# Reading a nanobody interface on a Streptomyces ABM domain

The target is an ABM domain-containing protein from Streptomyces. The binding site takes in a short helix, the strand that follows it and the loops on either side. The binder is a 125-residue nanobody, numbered sequentially along its chain.

Target sequence: MIARSWKVWTTVELAEQVAPYLERTGVGRARDTAGNQGAILMRRPAADGTVEFWLLTFWESEEAIRAFAGDDVGRAVLYPEDEAHFTRAAAEVDHFAVVTEG

Starting nanobody: QVQLVESGGGSVQAGGSLRLSCAASGSLSRISVLGWFRQAPGKEREGVAALFTRSGNTYYANSVKGRFTVSLDNAKNTVYLQMNSLKPEDTALYYCAAREEFDRNWENPEIYDYWGQGTQVTVSA

The predicted pose of the binder on its target:
């Protein structure tokens, strides 16, 4: 199982709107892709006064990730509407082999 | 990696027009923000215009709104700045810049990952 890690930032004022937006886009589209094993969306205050959102998605294989993200699996899947929701978004995505689940 | 080379600068009288080009020698597919900056003698580098590649939206400094237009030709891998109704205060070294990660603070030169070497624009009274 592979974990795919991505981060975005927004203003405190927009944070309540961004959570359901990410649920529809990042979480929803990942969960609708064959081979997805789940998703976790988390948030915390950032040092610069913004709110950081962290999206972890879980996948059975790299092939499943390619079906979601395309051939450049290290690139974030971004949408035009992101501009209205985020102050900043990571372009690159980290991947981890899952060693243990609790 | 992206390398940027500006061209199209020159001298023109006030009221004239110029079109700057910024040719990219690498893929722009990973670029989220394309910006134009300028620096006049004795002044700080300032943001002029930006294009956000995912939305296609463009933004302009107040001093150039209605006169300048930024555009992208994906087929030619080239960013343009059309400058109309030029004024002497537009005289500056113009830079093209690119950023991989999305950041809506497009006017901040510190966010950009790649810079061209600049092209001189001189506007005579």
């Amino acid at each position: 199982m592979i974990a795919r890690s991505w981060k975005v930032w927004t203003t405190v004022e927009l944070a309540e709107q961004v959570a359901p937006y990410l649920e529809r886009t990042g979480v929803g589209r990942a969960r609708d892709t064959a081979g997805n094993q789940g998703a976790i969306l988390m948030r915390r205050p950032a040092a610069d006064g913004t709110v950081e959102f962290w999206l972890l998605t879980f996948w059975e294989s790299e092939e499943a990730i390619r079906a979601f993200a395309g051939d450049d699996v290290g690139r974030a899947v971004l949408y035009p509407e992101d501009e209205a929701h985020f102050t900043r978004a990571a372009a690159e995505v980290d991947h981890f082999a899952v060693v243990t689940e609790g | 990696q992206v390398q940027l080379v500006e061209s199209g600068g020159g001298s023109v009288q006030a009221g004239g027009s110029l079109r700057l080009s910024c040719a990219a020698s690498g893929s722009l597919s990973r670029i989220s923000v394309l910006g134009w900056f300028r620096q006049a003698p004795g002044k700080e580098r300032e943001g002029v215009a930006a294009l956000f590649t995912r939305s296609g939206n463009t933004y302009y400094a107040n001093s150039v709104k209605g006169r300048f237009t930024v555009s992208l030709d994906n087929a030619k891998n080239t960013v343009y700045l059309q400058m109309n109704s030029l004024k002497p205060e537009d005289t500056a070294l113009y830079y093209c810049a690119a950023r991989e990660e999305f950041d809506r603070n497009w006017e901040n030169p510190e966010i950009y990952d790649y810079w061209g070497q600049g092209t001189q624009v001189t506007v005579s009274a």

All structures and outcomes here come from computation, and none has been measured in the laboratory. Each mutant is made from the best design so far and compared with it.

## Contacts across the three binding loops

Gain, loss or no change from Y59F?

Result: No change is predicted, so tyrosine stays. In the nanobody's CDR2, Y59 hydrogen-bonds to E83 on the target's helix and rests against it. Phenylalanine lacks the hydroxyl and makes no lasting contact. The bond may be dispensable because the binder's S55 and N57 also bond to E83.

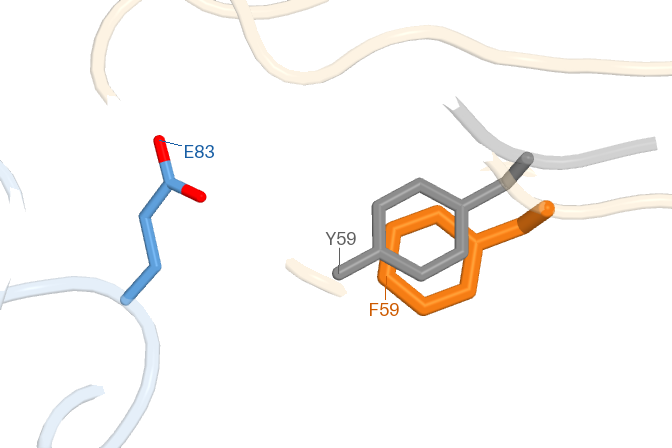
Y59F beside target E83, with the old side chain in gray, the new one in orange and target residues in blue. Each close-up shows one of several predicted models, with close polar atoms joined by dashes; the text follows the consensus of the predictions, so the two can differ.

Suppose someone swapped in R30S. Would that be an upgrade for binding?

Result: No, a predicted downgrade. R30 in CDR1 forms salt bridges with the target's loop residues D72 and E92. With serine, the model cannot place the binder reliably. Both charge and bulk are gone, and this mutant alone cannot tell us which matters.

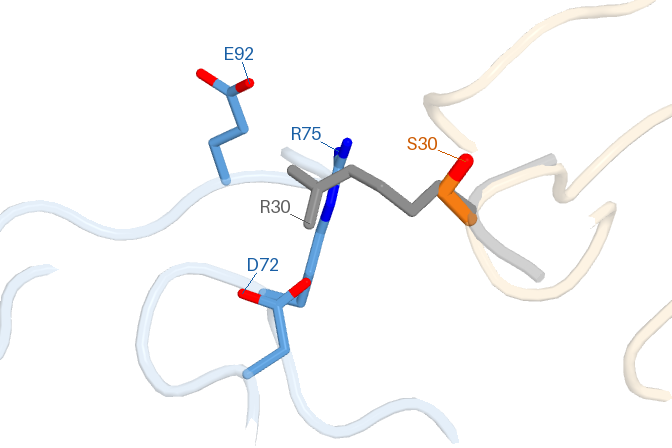
R30S with target D72, R75 and E92.

Would you expect R104P to loosen this binder's hold on the target?

Result: Yes, the modelled hold loosens greatly. R104 in CDR3 lies against T87 on the target's strand, and their backbones share a hydrogen bond. The proline mutant has no dependable binding position. Proline lacks a backbone NH and restricts the chain's shape, which probably disrupts this pairing.

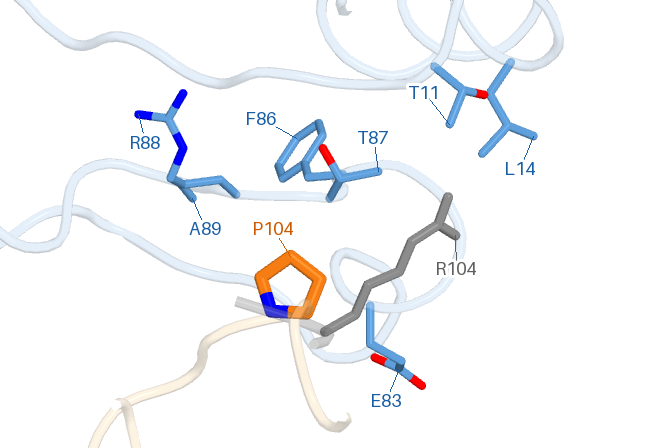
R104P with the target surface around F86, T87, R88 and A89.

What happens to binding in the F52G variant?

Result: It likely goes down. The ring of F52 in CDR2 sits against target E83, whose side chain offers a short carbon stretch as well as a charge. Glycine removes the ring and adds flexibility, and the modelled complex becomes uncertain.

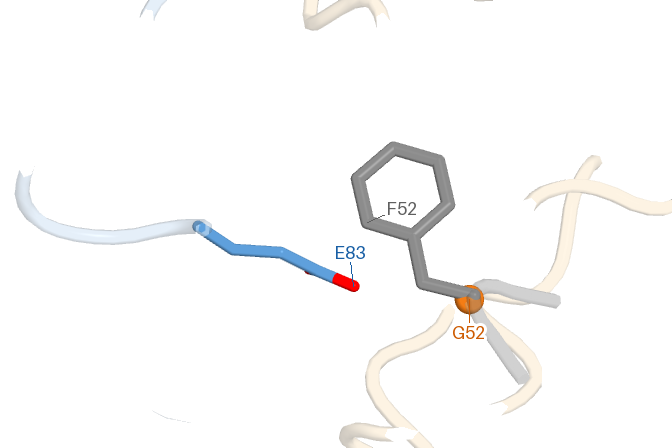
F52G next to target E83.

## The helix, the strand and the neighboring loop

Does F102L strengthen how the binder holds onto the target?

Result: Yes, it strengthens predicted binding, and L102 is carried forward. F102 in CDR3 contacts target E83, T87 and R88. Leucine instead settles against D82, F86 and A89, keeping the backbone hydrogen bond to A89. A smaller, branched hydrophobic group seems to fit better where helix meets strand.

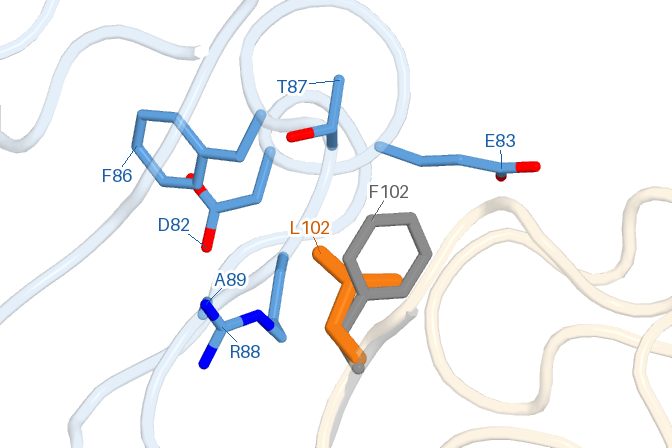
F102L among target D82, E83, F86, T87, R88 and A89.

Should L102R go into the affinity-maturation round?

Result: No; it seems to undermine predicted binding severely. Leucine's contacts with target D82, F86 and A89 give way to a complex that cannot be modelled with confidence. Although acidic residues are close, a long, charged side chain is probably hard to bury here.

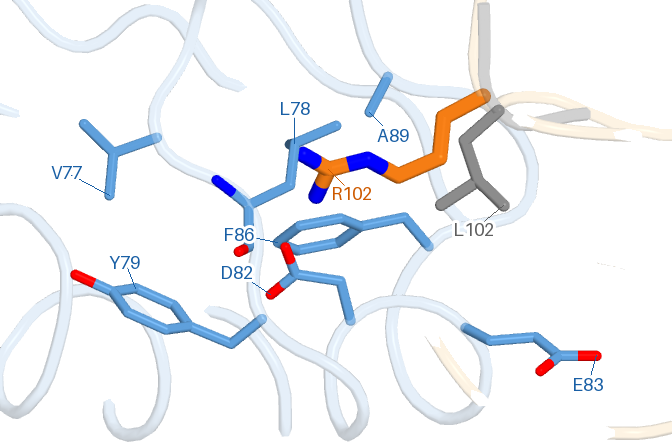
L102R laid onto the earlier design's pose, with target residues including L78, D82, E83, F86 and A89.

Gain, loss or no change from R30I?

Result: No change is predicted, and arginine is retained. In this design R30 bridges to target D72 and E92, but also leans on the like-charged R75 and makes a backbone hydrogen bond to it. Isoleucine keeps only the packing against R75, and the binder's R54 also loses its closeness to that charge. Since serine fares worse, bulk may matter more than salt bridges, with less repulsion perhaps offsetting their loss.

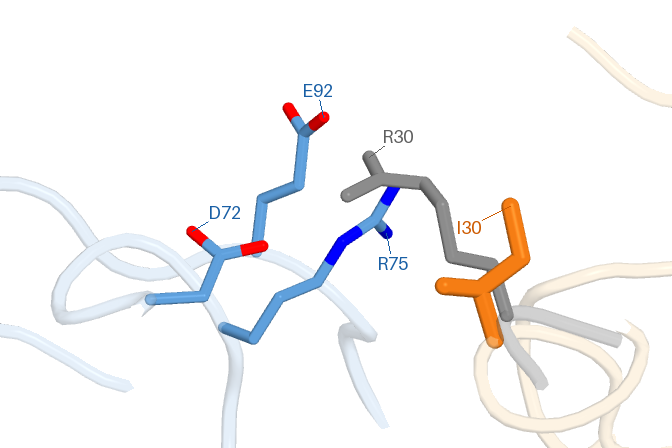
R30I near target D72, R75 and E92.

Suppose someone swapped in F52A. Would that be an upgrade for binding?

Result: No, a large predicted downgrade. A methyl group cannot cover target E83 as the ring does, and no reliable binding arrangement emerges. Alanine is less flexible than glycine, so the missing ring is the likelier explanation for both losses.

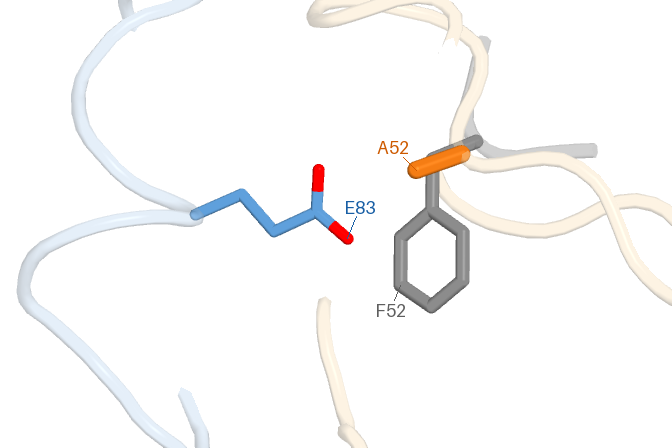
F52A beside target E83.

Would you expect L102N to loosen this binder's hold on the target?

Result: Yes, it loosens sharply in the prediction. Asparagine is close to leucine in size, yet replacing the side chain that nestles against target D82, F86 and A89 leaves the binder's placement in doubt. Together with arginine, this suggests that the position needs hydrophobic character.

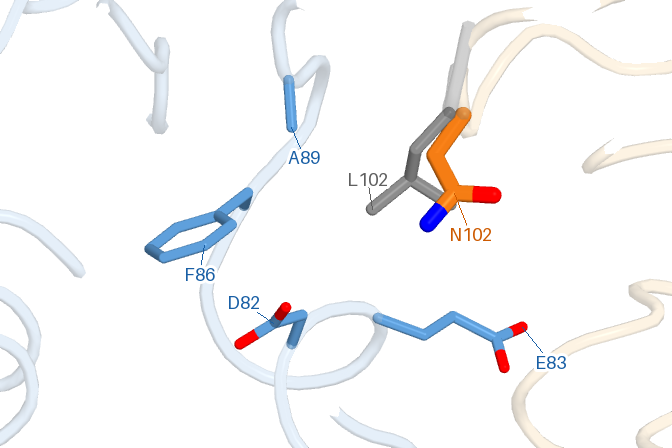
L102N laid onto the earlier design's pose, with target D82, E83, F86 and A89.

What happens to binding in the F52S variant?

Result: It likely goes down a long way. Serine could in principle hydrogen-bond to target E83, but the model finds no convincing complex. A small polar group appears unable to replace the ring's broad contact.

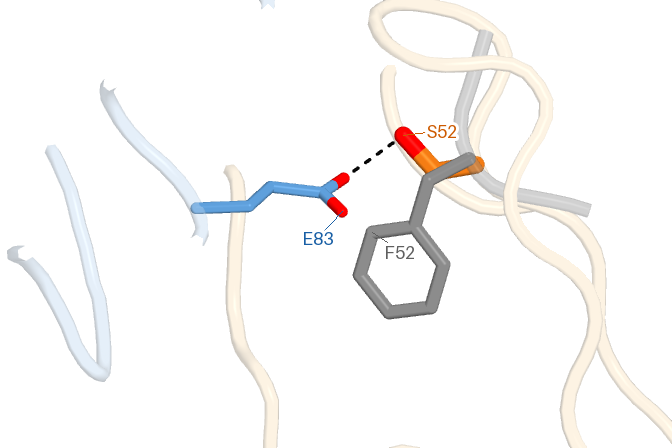
F52S and target E83.

## Around target R88, R75 and L78

Does D103E strengthen how the binder holds onto the target?

Result: No, predicted binding stays roughly where it was, and aspartate remains. D103 in CDR3 only grazes target T87 and R88, and glutamate does the same. The extra reach yields no salt bridge with R88.

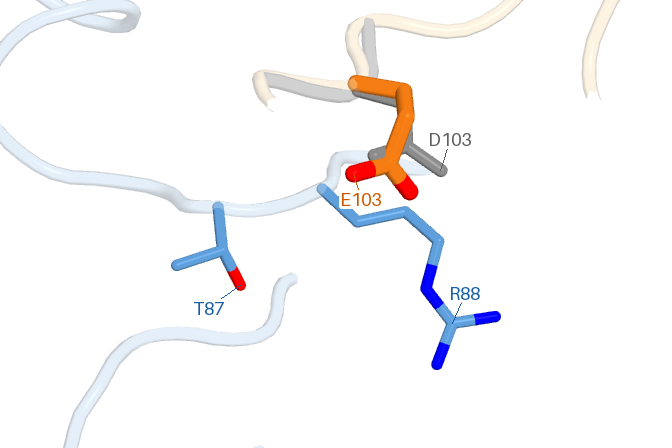
D103E alongside target T87 and R88.

Should R99A go into the affinity-maturation round?

Result: Yes; it seems to boost predicted binding greatly, and it joins the best design so far. R99 in CDR3 just brushes target R88, while alanine makes no consistent contact. With the arginine gone, the binder's E101 gains a salt bridge to R88, so R99 may have repelled R88 or competed for E101.

The gain comes despite the binder's R30 losing its bridge to E92 and L102 losing contact with F86. Its R54 also no longer sits near the target's positive R75.

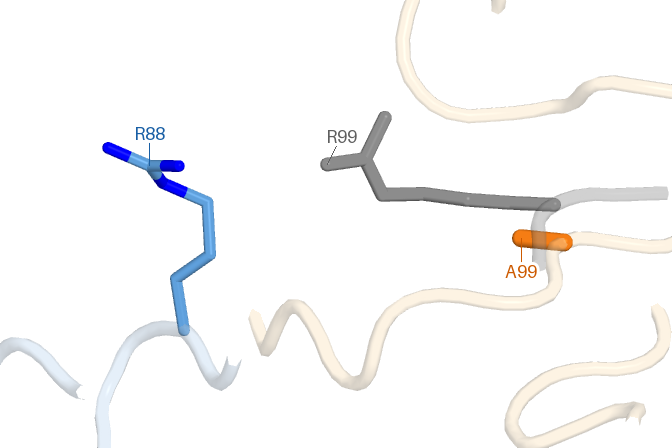
R99A near target R88.

Gain, loss or no change from R54A?

Result: A predicted gain, and A54 is kept. R54 in CDR2 skims the target loop at L78, Y79 and P80, whereas alanine sits directly against L78. The binder's S55 now rests on P80, and both S32 and the R30 backbone hydrogen-bond to target R75.

Removing a long, charged side chain may let the binder seat better on this largely hydrophobic loop. R30 also sheds its close charge opposition with R75, though E100 loses a salt bridge to R75 and D103 its packing on R88.

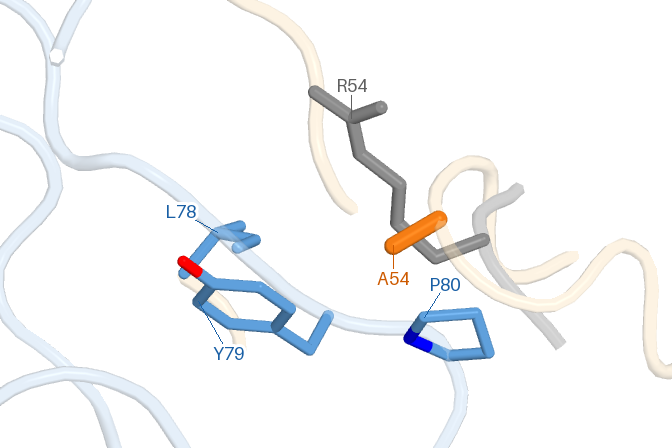
R54A against target L78, Y79 and P80.

Suppose someone swapped in E100V. Would that be an upgrade for binding?

Result: No, a predicted downgrade. E100 in CDR3 sits near the like-charged target E92 but makes a backbone hydrogen bond to R75. Valine removes the repulsion and touches A91, yet the hydrogen bond disappears. Its branching may shift the backbone, or the acid may help balance R75's charge.

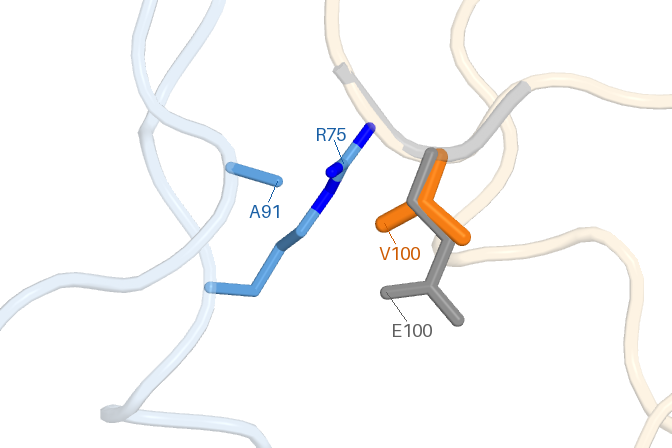
E100V with target R75 and A91.

Would you expect D103Y to loosen this binder's hold on the target?

Result: No, it tightens the predicted hold, and Y103 enters the best design so far. Aspartate hardly reaches target T87 and R88, while tyrosine both lies against R88 and hydrogen-bonds to it. A polar aromatic ring offers arginine a broad surface, which may explain why it helps where glutamate does not.

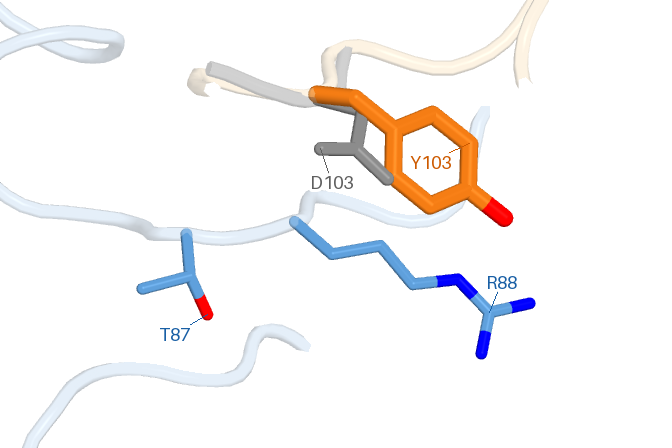
D103Y beside target T87 and R88.

What happens to binding in the A54L variant?

Result: It likely goes down, so alanine stays. Leucine extends the contact from target L78 to Y79 and P80, while the binder's N57 gains packing on E83 and L102 on A89. These added contacts do not explain the loss. Since alanine also beats arginine, the position may simply suit a small side chain.

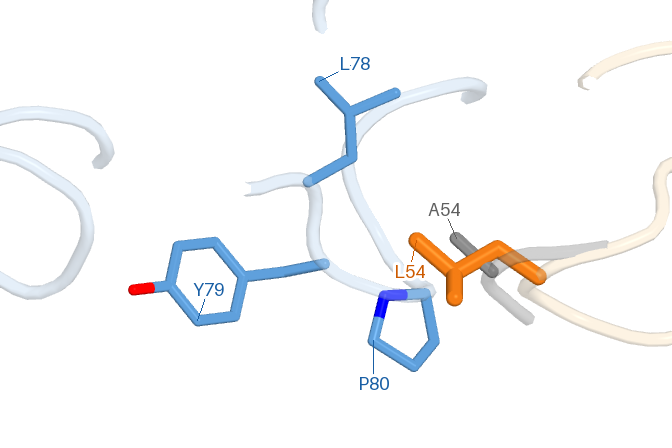
A54L against target L78, Y79 and P80.

Does F52Y strengthen how the binder holds onto the target?

Result: No, computed binding is about the same, and phenylalanine is retained. Both rings rest on target E83, and the hydroxyl adds no new bond to the target. This fits the idea that the ring is what counts.

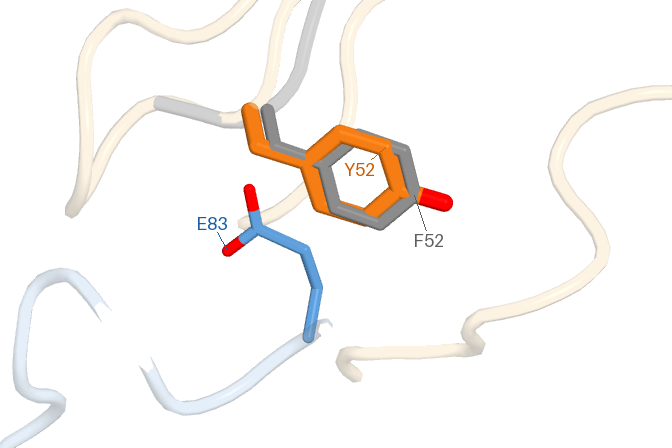
F52Y next to target E83.

## What this target wants from a binder

The best design overall carries R54A/R99A/F102L/D103Y. It is predicted to bind far better than the starting nanobody, and its interface is modelled with confidence.

Final nanobody: QVQLVESGGGSVQAGGSLRLSCAASGSLSRISVLGWFRQAPGKEREGVAALFTASGNTYYANSVKGRFTVSLDNAKNTVYLQMNSLKPEDTALYYCAAAEELYRNWENPEIYDYWGQGTQVTVSA

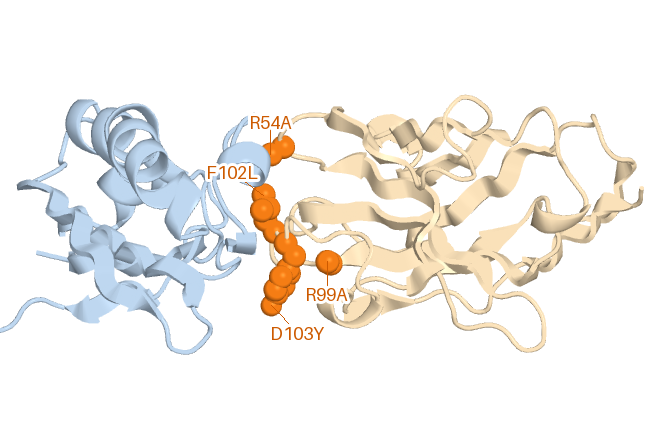
The whole final complex, with the target in pale blue, the binder in pale orange and side chains that differ from the start as orange spheres.

At the target's helix, the predictions favor an aromatic ring at binder position 52 to cover E83, and leucine at 102, which in the final design contacts L78, D82 and E83. They disfavor small residues at 52 and polar or charged ones at 102. The hydroxyl at 59 appears optional.

Along the strand, they favor preserving the backbone hydrogen bonds from binder 102 to A89 and from 104 to T87, which argues against proline at 104. Target R88 is best met by the binder's E101 and Y103, with alanine in place of arginine at 99.

At the target's loops, the predictions favor a substantial side chain at binder position 30, either arginine or isoleucine, and glutamate over valine at 100, both near R75. Against L78, they favor a small alanine at 54 over arginine or leucine, even though leucine touches more of the target.